An isoleucine on a β-strand sits at the centre of this site, offering a binder both a greasy side chain to cover and a backbone to pair with. The target is an HTH LytTR-type domain-containing protein from Arcticibacterium luteifluviistationis, and the binder is a 77-residue minibinder. All structures and binding effects here are computed, with nothing measured.

Target: MKILNQPKFLNQTEPSMISHLQASSNYTVLTMKNGKKLISAYHLKTFEILFSDEDFIRINRANLVNSSFIKRTVLSDHGIYIQLKNKEEILIPRRRKAMLQEKYPNLFTTSQTTL

Starting binder: QSEEEKEFLKILRKDFKGLLKVIEKNNISKLSDSAVKKIYKLIDSGNVKEIKKYFKKQGFEIIPKKGPPMLEMAINQ

Modelled complex:
Amino acid sequence: MKILNQPKFLNQTEPSMISHLQASSNYTVLTMKNGKKLISAYHLKTFEILFSDEDFIRINRANLVNSSFIKRTVLSDHGIYIQLKNKEEILIPRRRKAMLQEKYPNLFTTSQTTL
Amino acid sequence: QSEEEKEFLKILRKDFKGLLKVIEKNNISKLSDSAVKKIYKLIDSGNVKEIKKYFKKQGFEIIPKKGPPMLEMAINQ
């Protein structure tokens, strides 16, 4: 789905410049690849729709991640999580694992088992 | 003032307290009590350029919503 008039921030920002997006209260926090953080008044769902044709993966209720920024998937005693290139960690809920594995099989074929 | 600047001020005047919680929860910036007081004075002044300049100095940026047609079209489809 395309939006006829995008937010002006998106006219000046390519989706490829975004590393990941996080829902926080009524706001969305965008972490850019250069490390800068922006706070948007649009909900995370708006970005999920806007970027539906891009390589973003909705990992859980609060996290939408650019797949190019994912370093690896880690299996640990505390669960399964995505490790980002900036070393942030995002939990993969057990209920979402099967769907993510089906839709994005490469996300799990390079996973690493850690203690 | 442009329509973008009006929406920017509207969000700040309505909900900067909520934005402070987001900034703290997500470790976006460490705002001292004096920085917070200065931000409220800047919001009251309505000087959008100085507000944006000060926010960037403090390590963050606020992106307001644009008019309802864009968001309504994206949500309703």

That isoleucine is the target's I39. The binder's first helix lies across it and the target's S24 and Y27, while a short binder strand, E61 to I63, makes backbone hydrogen bonds to I39 and A41. Each step is built on, and compared with, the best design so far.

Step 1 is L19M/N27F. Binder L19, in the first helix, rests on the target's Y27, while the binder's loop residue N27 has no stable contact. The variant underperforms badly in silico. No reliable pose emerges, so neither replacement can be singled out.

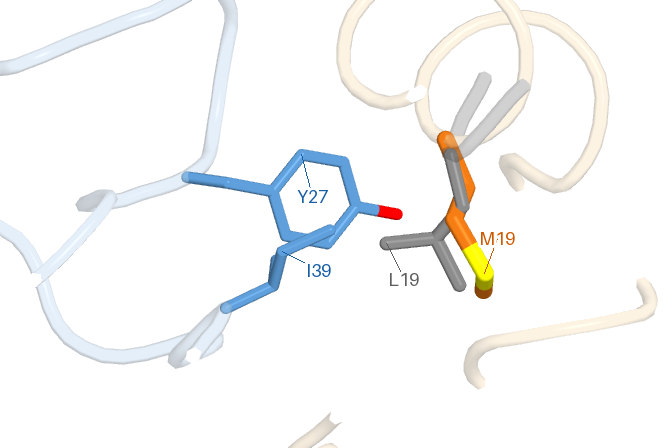
L19M near target Y27 and I39, with the old side chain gray, the new one orange and target residues blue. Only one of the repeated predictions is pictured each time, with dashes for its possible hydrogen bonds; the text follows the consensus of the predictions, so the two can differ.

Step 2 combines L19M with A74L, in the fourth helix, where alanine only grazes target M1. The modelled interaction gets weaker. Methionine reaches just Y27, as leucine did, L74 finds no lasting partner, and binder V22 loses target I39. The added hydrophobic bulk seems to bury nothing new.

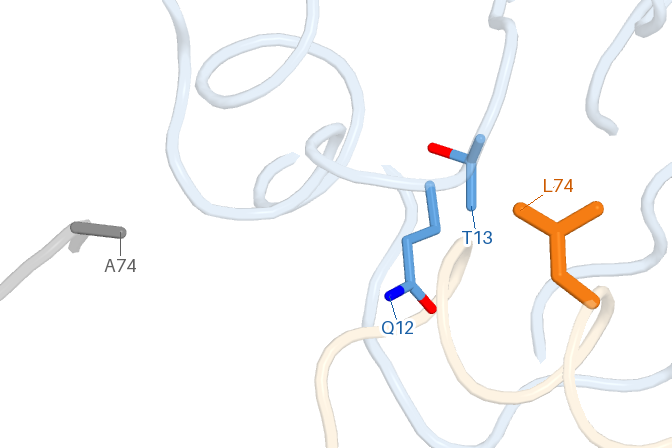
A74L near target Q12 and T13, with the old binder overlaid on the new pose.

In step 3, L19M comes with P64F. The proline follows the binder's strand and brushes target A41 and Y42. This pair underperforms in silico. M19 stays on Y27, F64 settles on nothing, and the pose shifts, costing binder E61 its backbone bond to I39. Proline's rigidity may help keep the strand in place.

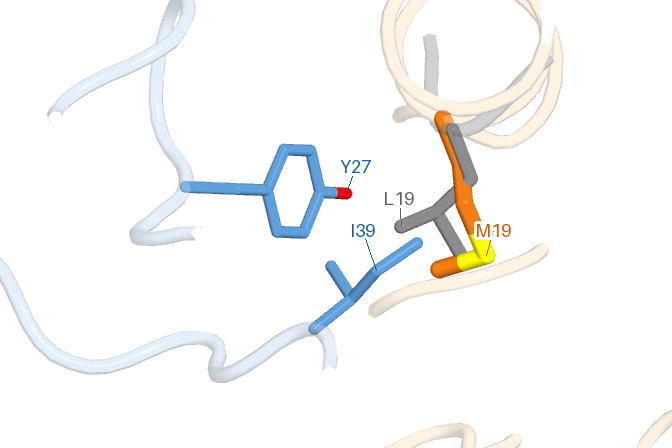
L19M beside target Y27 and I39.

Step 4, L19M/P64F/I75M, repeats that pair and changes a fourth-helix isoleucine with no regular target contact. The modelled interaction gets much weaker. Without a dependable pose, contacts cannot explain the drop.

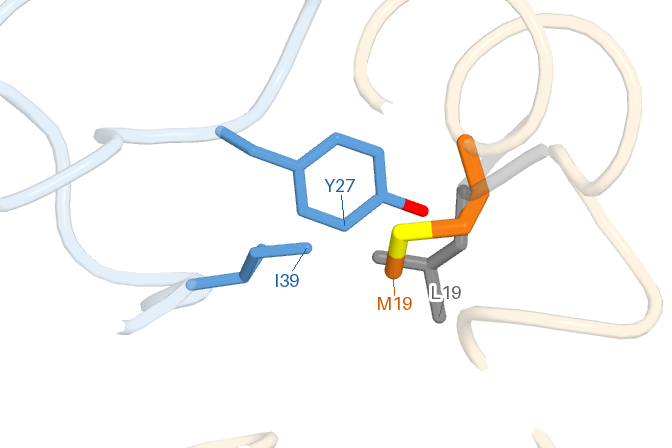
L19M with target Y27 and I39 drawn.

Step 5 tries A35T/P64F, joining the proline replacement to one at a second-helix alanine that does not engage the target. In silico, it underperforms. Neither new side chain holds a contact and the pose moves again, consistent with proline having a structural role.

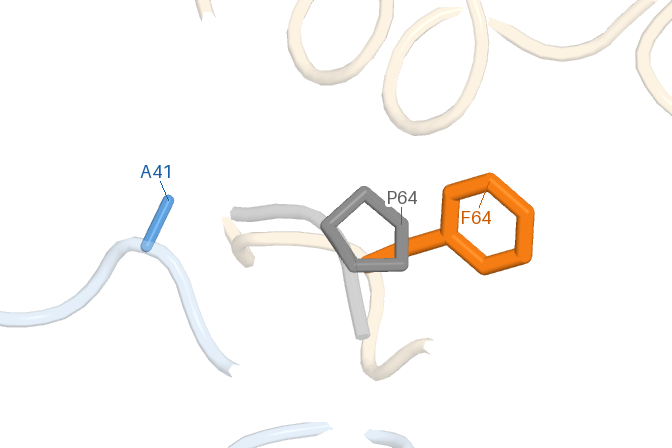
P64F next to target A41.

Step 6 is I28P/S45K. The binder's loop residue I28 lies against target V29, K37 and I39, whereas S45, in the second helix, has no consistent partner. The modelled interaction is about unchanged. Both new residues stay off the target, and the binder adopts a different pose, which may compensate for the lost isoleucine contacts.

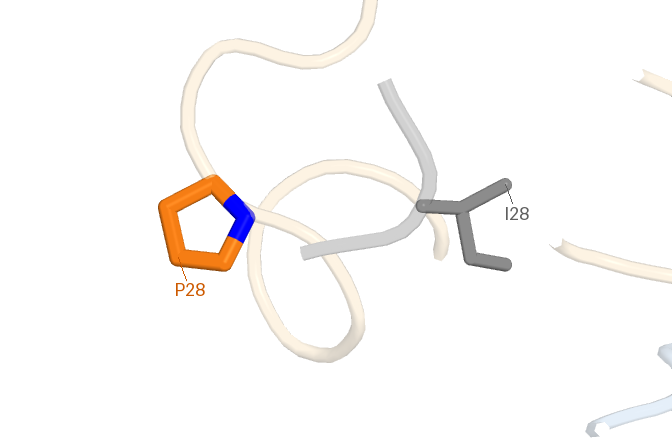
I28P with the old binder overlaid on the new pose and no target residue near enough to draw.

Step 7 makes L19M/I28P/Y54E, changing the leucine on Y27, the isoleucine on V29, K37 and I39, and a third-helix tyrosine with no steady target contact. It outperforms the start in silico, and all three replacements carry forward.

In a shifted pose, M19 spans target Y27, I39, S40 and A41, while P28 and E54 make no lasting contacts. Binder D15 gains A41 and F60 gains I39, though V22 leaves I39 and E61 stops resting on L38. Flexible methionine plausibly suits this patch once the helix sits differently. Since earlier L19M variants all fell behind, the credit belongs to the combination.

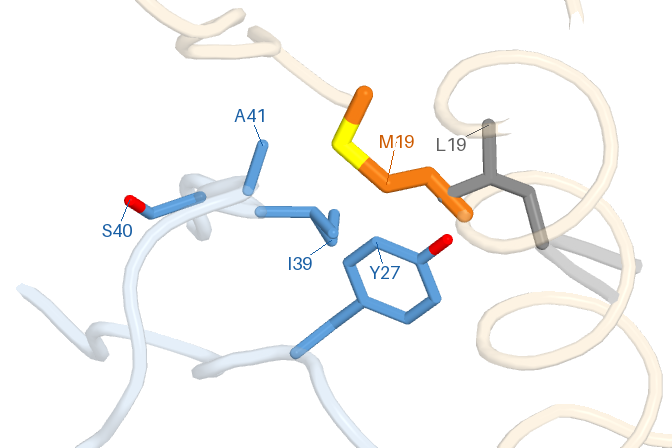
L19M among target Y27, I39, S40 and A41.

Step 8 is V22N/F60D/I63K. V22 touches target S24 and Y27, F60 covers I39, and I63 sits against F9, L38 and S40 while its backbone pairs with I39 and A41. The modelled interaction weakens sharply, and no trustworthy pose remains. Putting polar or charged groups where hydrophobic ones were packed probably makes burial too costly.

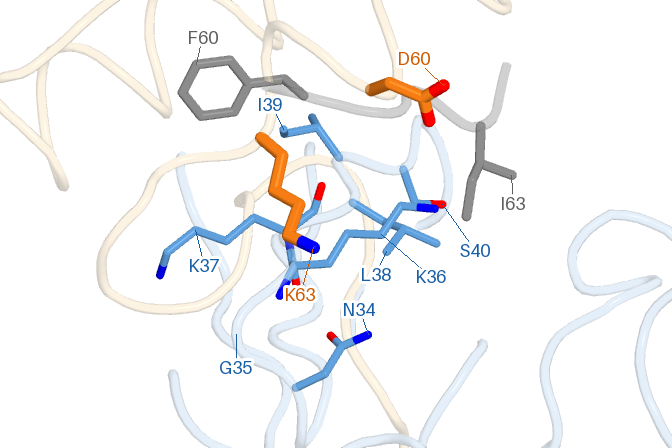
I63K and F60D by target N34 to S40, with the variant overlaid on the earlier pose.

Step 9, G18F/K65Y, replaces a first-helix glycine that skims target Y27 and a loop lysine lying on A41 and Y42. The design underperforms by a wide margin in silico and has no convincing pose. A ring may crowd the space glycine left open, but the tyrosine could also be responsible.

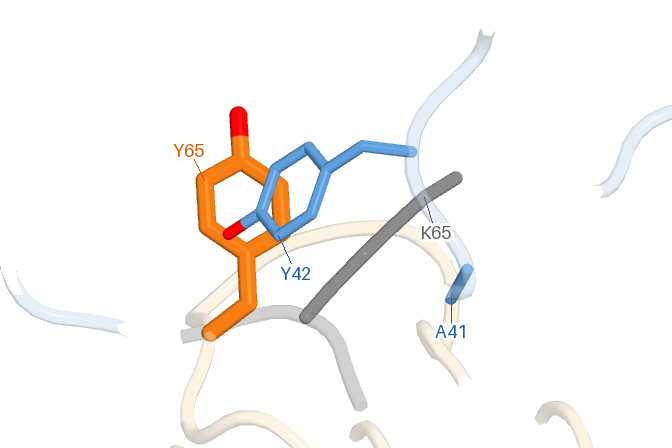
K65Y near target A41 and Y42, with the variant overlaid on the earlier pose.

Step 10 brings K25Y/F60W. K25, in the first helix, has no stable target contact, and F60 leans on I39. Here the modelled interaction is far weaker, with no well-defined pose. Tryptophan might be too large beside the paired strands, although its effect is not isolated.

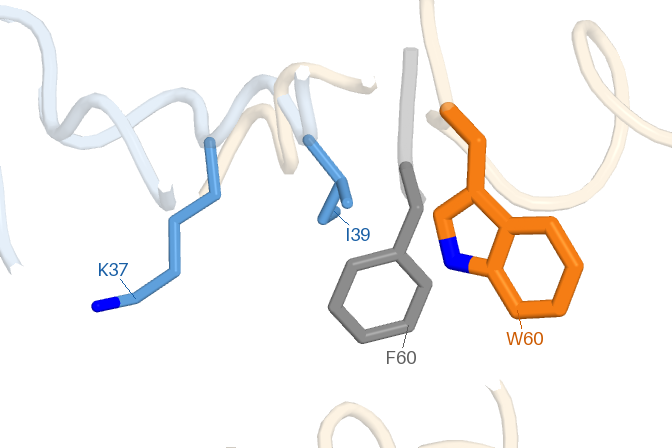
F60W near target K37 and I39, with the variant overlaid on the earlier pose.

Step 11, M19K/F60M/I63L, alters the methionine spanning Y27 and I39 to A41, the phenylalanine on I39, and the strand isoleucine on F9, L38 and S40. It underperforms heavily in silico, again without a credible pose. Lysine would bring charge into a largely nonpolar patch, and leucine favors strands less than isoleucine does, so either could contribute.

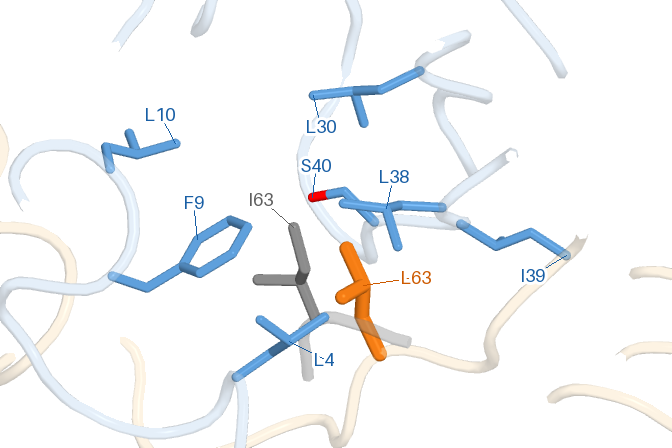
I63L among target L4, F9, L10, L30, L38, I39 and S40.

Step 12 is N27F/K66T. Binder N27 still has no firm contact, and K66, in the loop after the strand, makes a backbone hydrogen bond to target Y42. The modelled interaction gets stronger, and both replacements join the best design so far.

F27 lies on target V29 and K37, regaining surface that I28 once covered. T66 keeps the Y42 bond, nestles against target L4 and K8, and adds a backbone bond with L4. Binder V22 returns to I39 as F60 leaves it. A ring suits valine and lysine's aliphatic stem, and a short, uncharged threonine plausibly fits better beside the positive K8. The two effects are not separated, and step 1 suggests that N27F depends on its context.

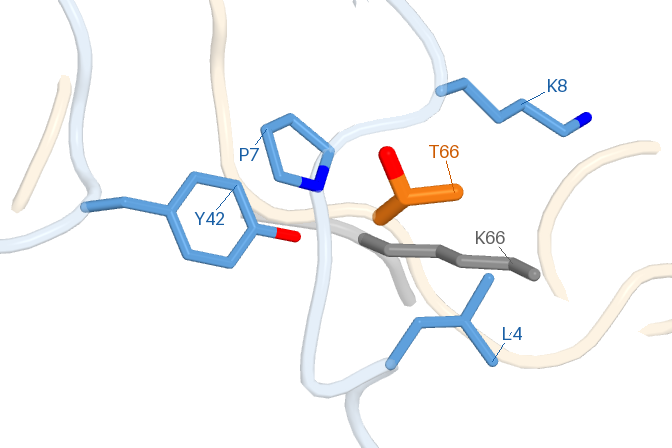
K66T beside target L4, P7, K8 and Y42.

Step 13 tests I23V/N47K/P64F. First-helix I23 presses on target I39, the loop residue N47 has no regular partner, and P64 lightly touches A41 and Y42. In silico this variant underperforms. The pose changes, V23 hardly reaches I39, and neither K47 nor F64 engages. Both the shorter side chain and the missing proline are plausible causes.

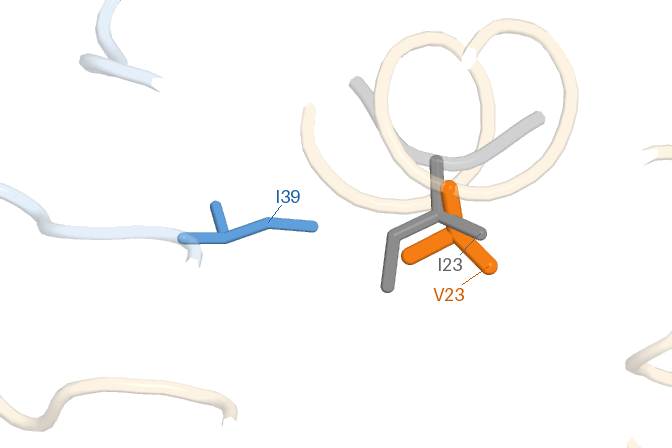
I23V next to target I39.

Step 14, E4K/G18A, changes two first-helix residues that only glance off the target, E4 at K2 and G18 at Y27. The modelled interaction becomes much weaker. A18 does contact Y27, and binder F60 and E61 pick up K37, but K4 has no partner. Binder F8 loses I3, D15 loses A41 and M19 loses S40. Even a methyl may nudge the helix away, or the new lysine may be repelled by target K2.

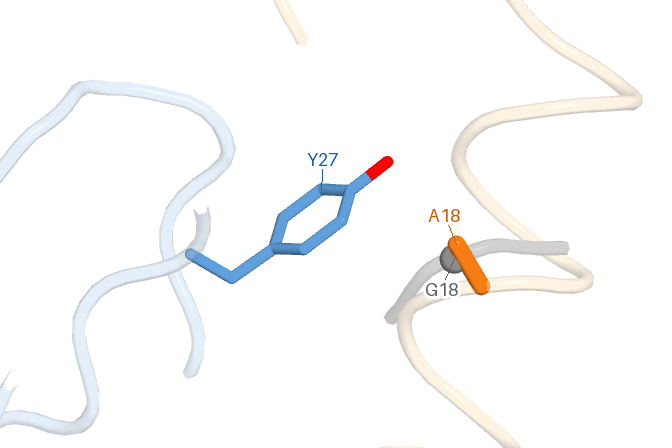
G18A next to target Y27.

Step 15 is A35T/I62L, at the unengaged second-helix alanine and a strand isoleucine resting on target I39. The result is about level in silico, so neither is kept. T35 remains uninvolved and L62 retains I39. Binder F60 gains K37 and I39, E61 gains a backbone bond with K37, and V22 loses I39. Leucine apparently does much the same job here.

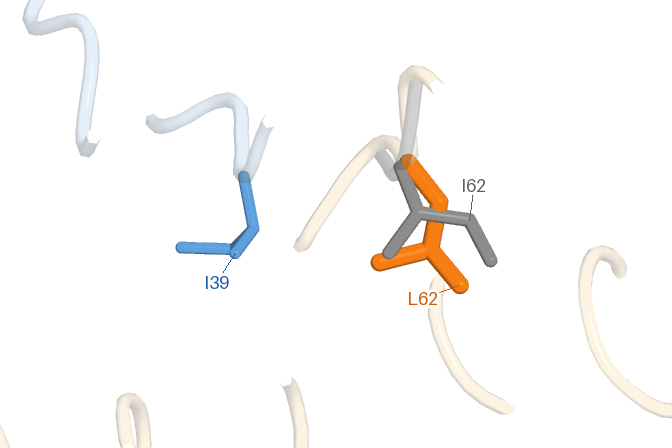
I62L against target I39.

Step 16 makes F8N/I23V in the first helix, where F8 covers target I3 and I23 covers I39. The modelled interaction gets weaker. V23 still reaches I39, but N8 holds no contact. As the pose shifts, binder E61 gains a backbone bond with K37, while K65 loses I3 and T66 loses both its packing and its bond with L4. Removing the ring may loosen the hold on the target's N-terminal segment.

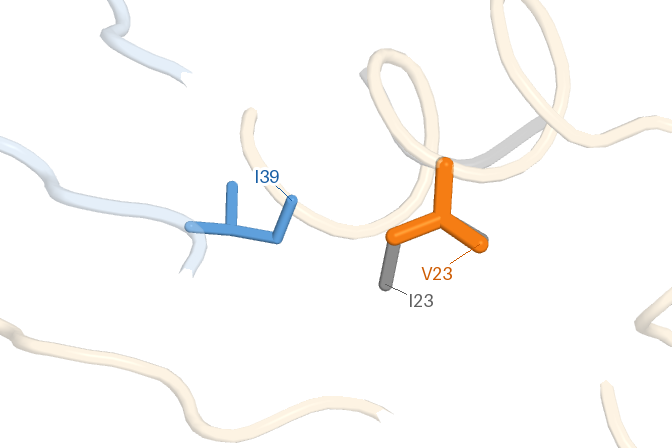
I23V with target I39 drawn.

The overall best comes from step 12. It carries L19M/N27F/I28P/Y54E/K66T and far outperforms the start in silico, with a confidently predicted interface.

Final binder: QSEEEKEFLKILRKDFKGMLKVIEKNFPSKLSDSAVKKIYKLIDSGNVKEIKKEFKKQGFEIIPKTGPPMLEMAINQ

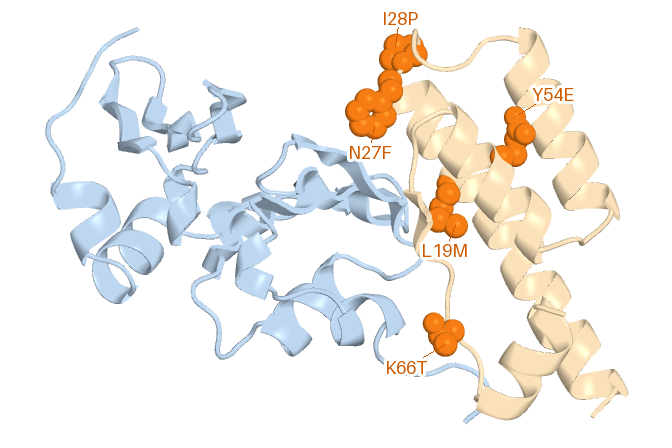
The final complex, with the target pale blue, the binder pale orange and side chains that differ from the start as orange spheres.

The predictions favor a binder that pairs a strand with the target's I39 and A41 and surrounds I39 with hydrophobic side chains: methionine at binder position 19, valine at 22, isoleucine at 23, and isoleucine or leucine at 62. Binder I63 covers target F9 and L38. Polar contacts complete the site, with binder D15 bonding to Y27, N26 to S24, and E61 forming a salt bridge with K36.

At the edges, the predictions favor phenylalanine at binder position 27 over V29 and K37, another at 8 over I3, and threonine at 66 against L4 and K8. They lean against polar or charged residues at 19, 22, 60 and 63, anything larger than glycine at 18, a shorter side chain at 23, and phenylalanine in place of P64. These preferences all come from replacements made in combination, so they hold most safely as a set.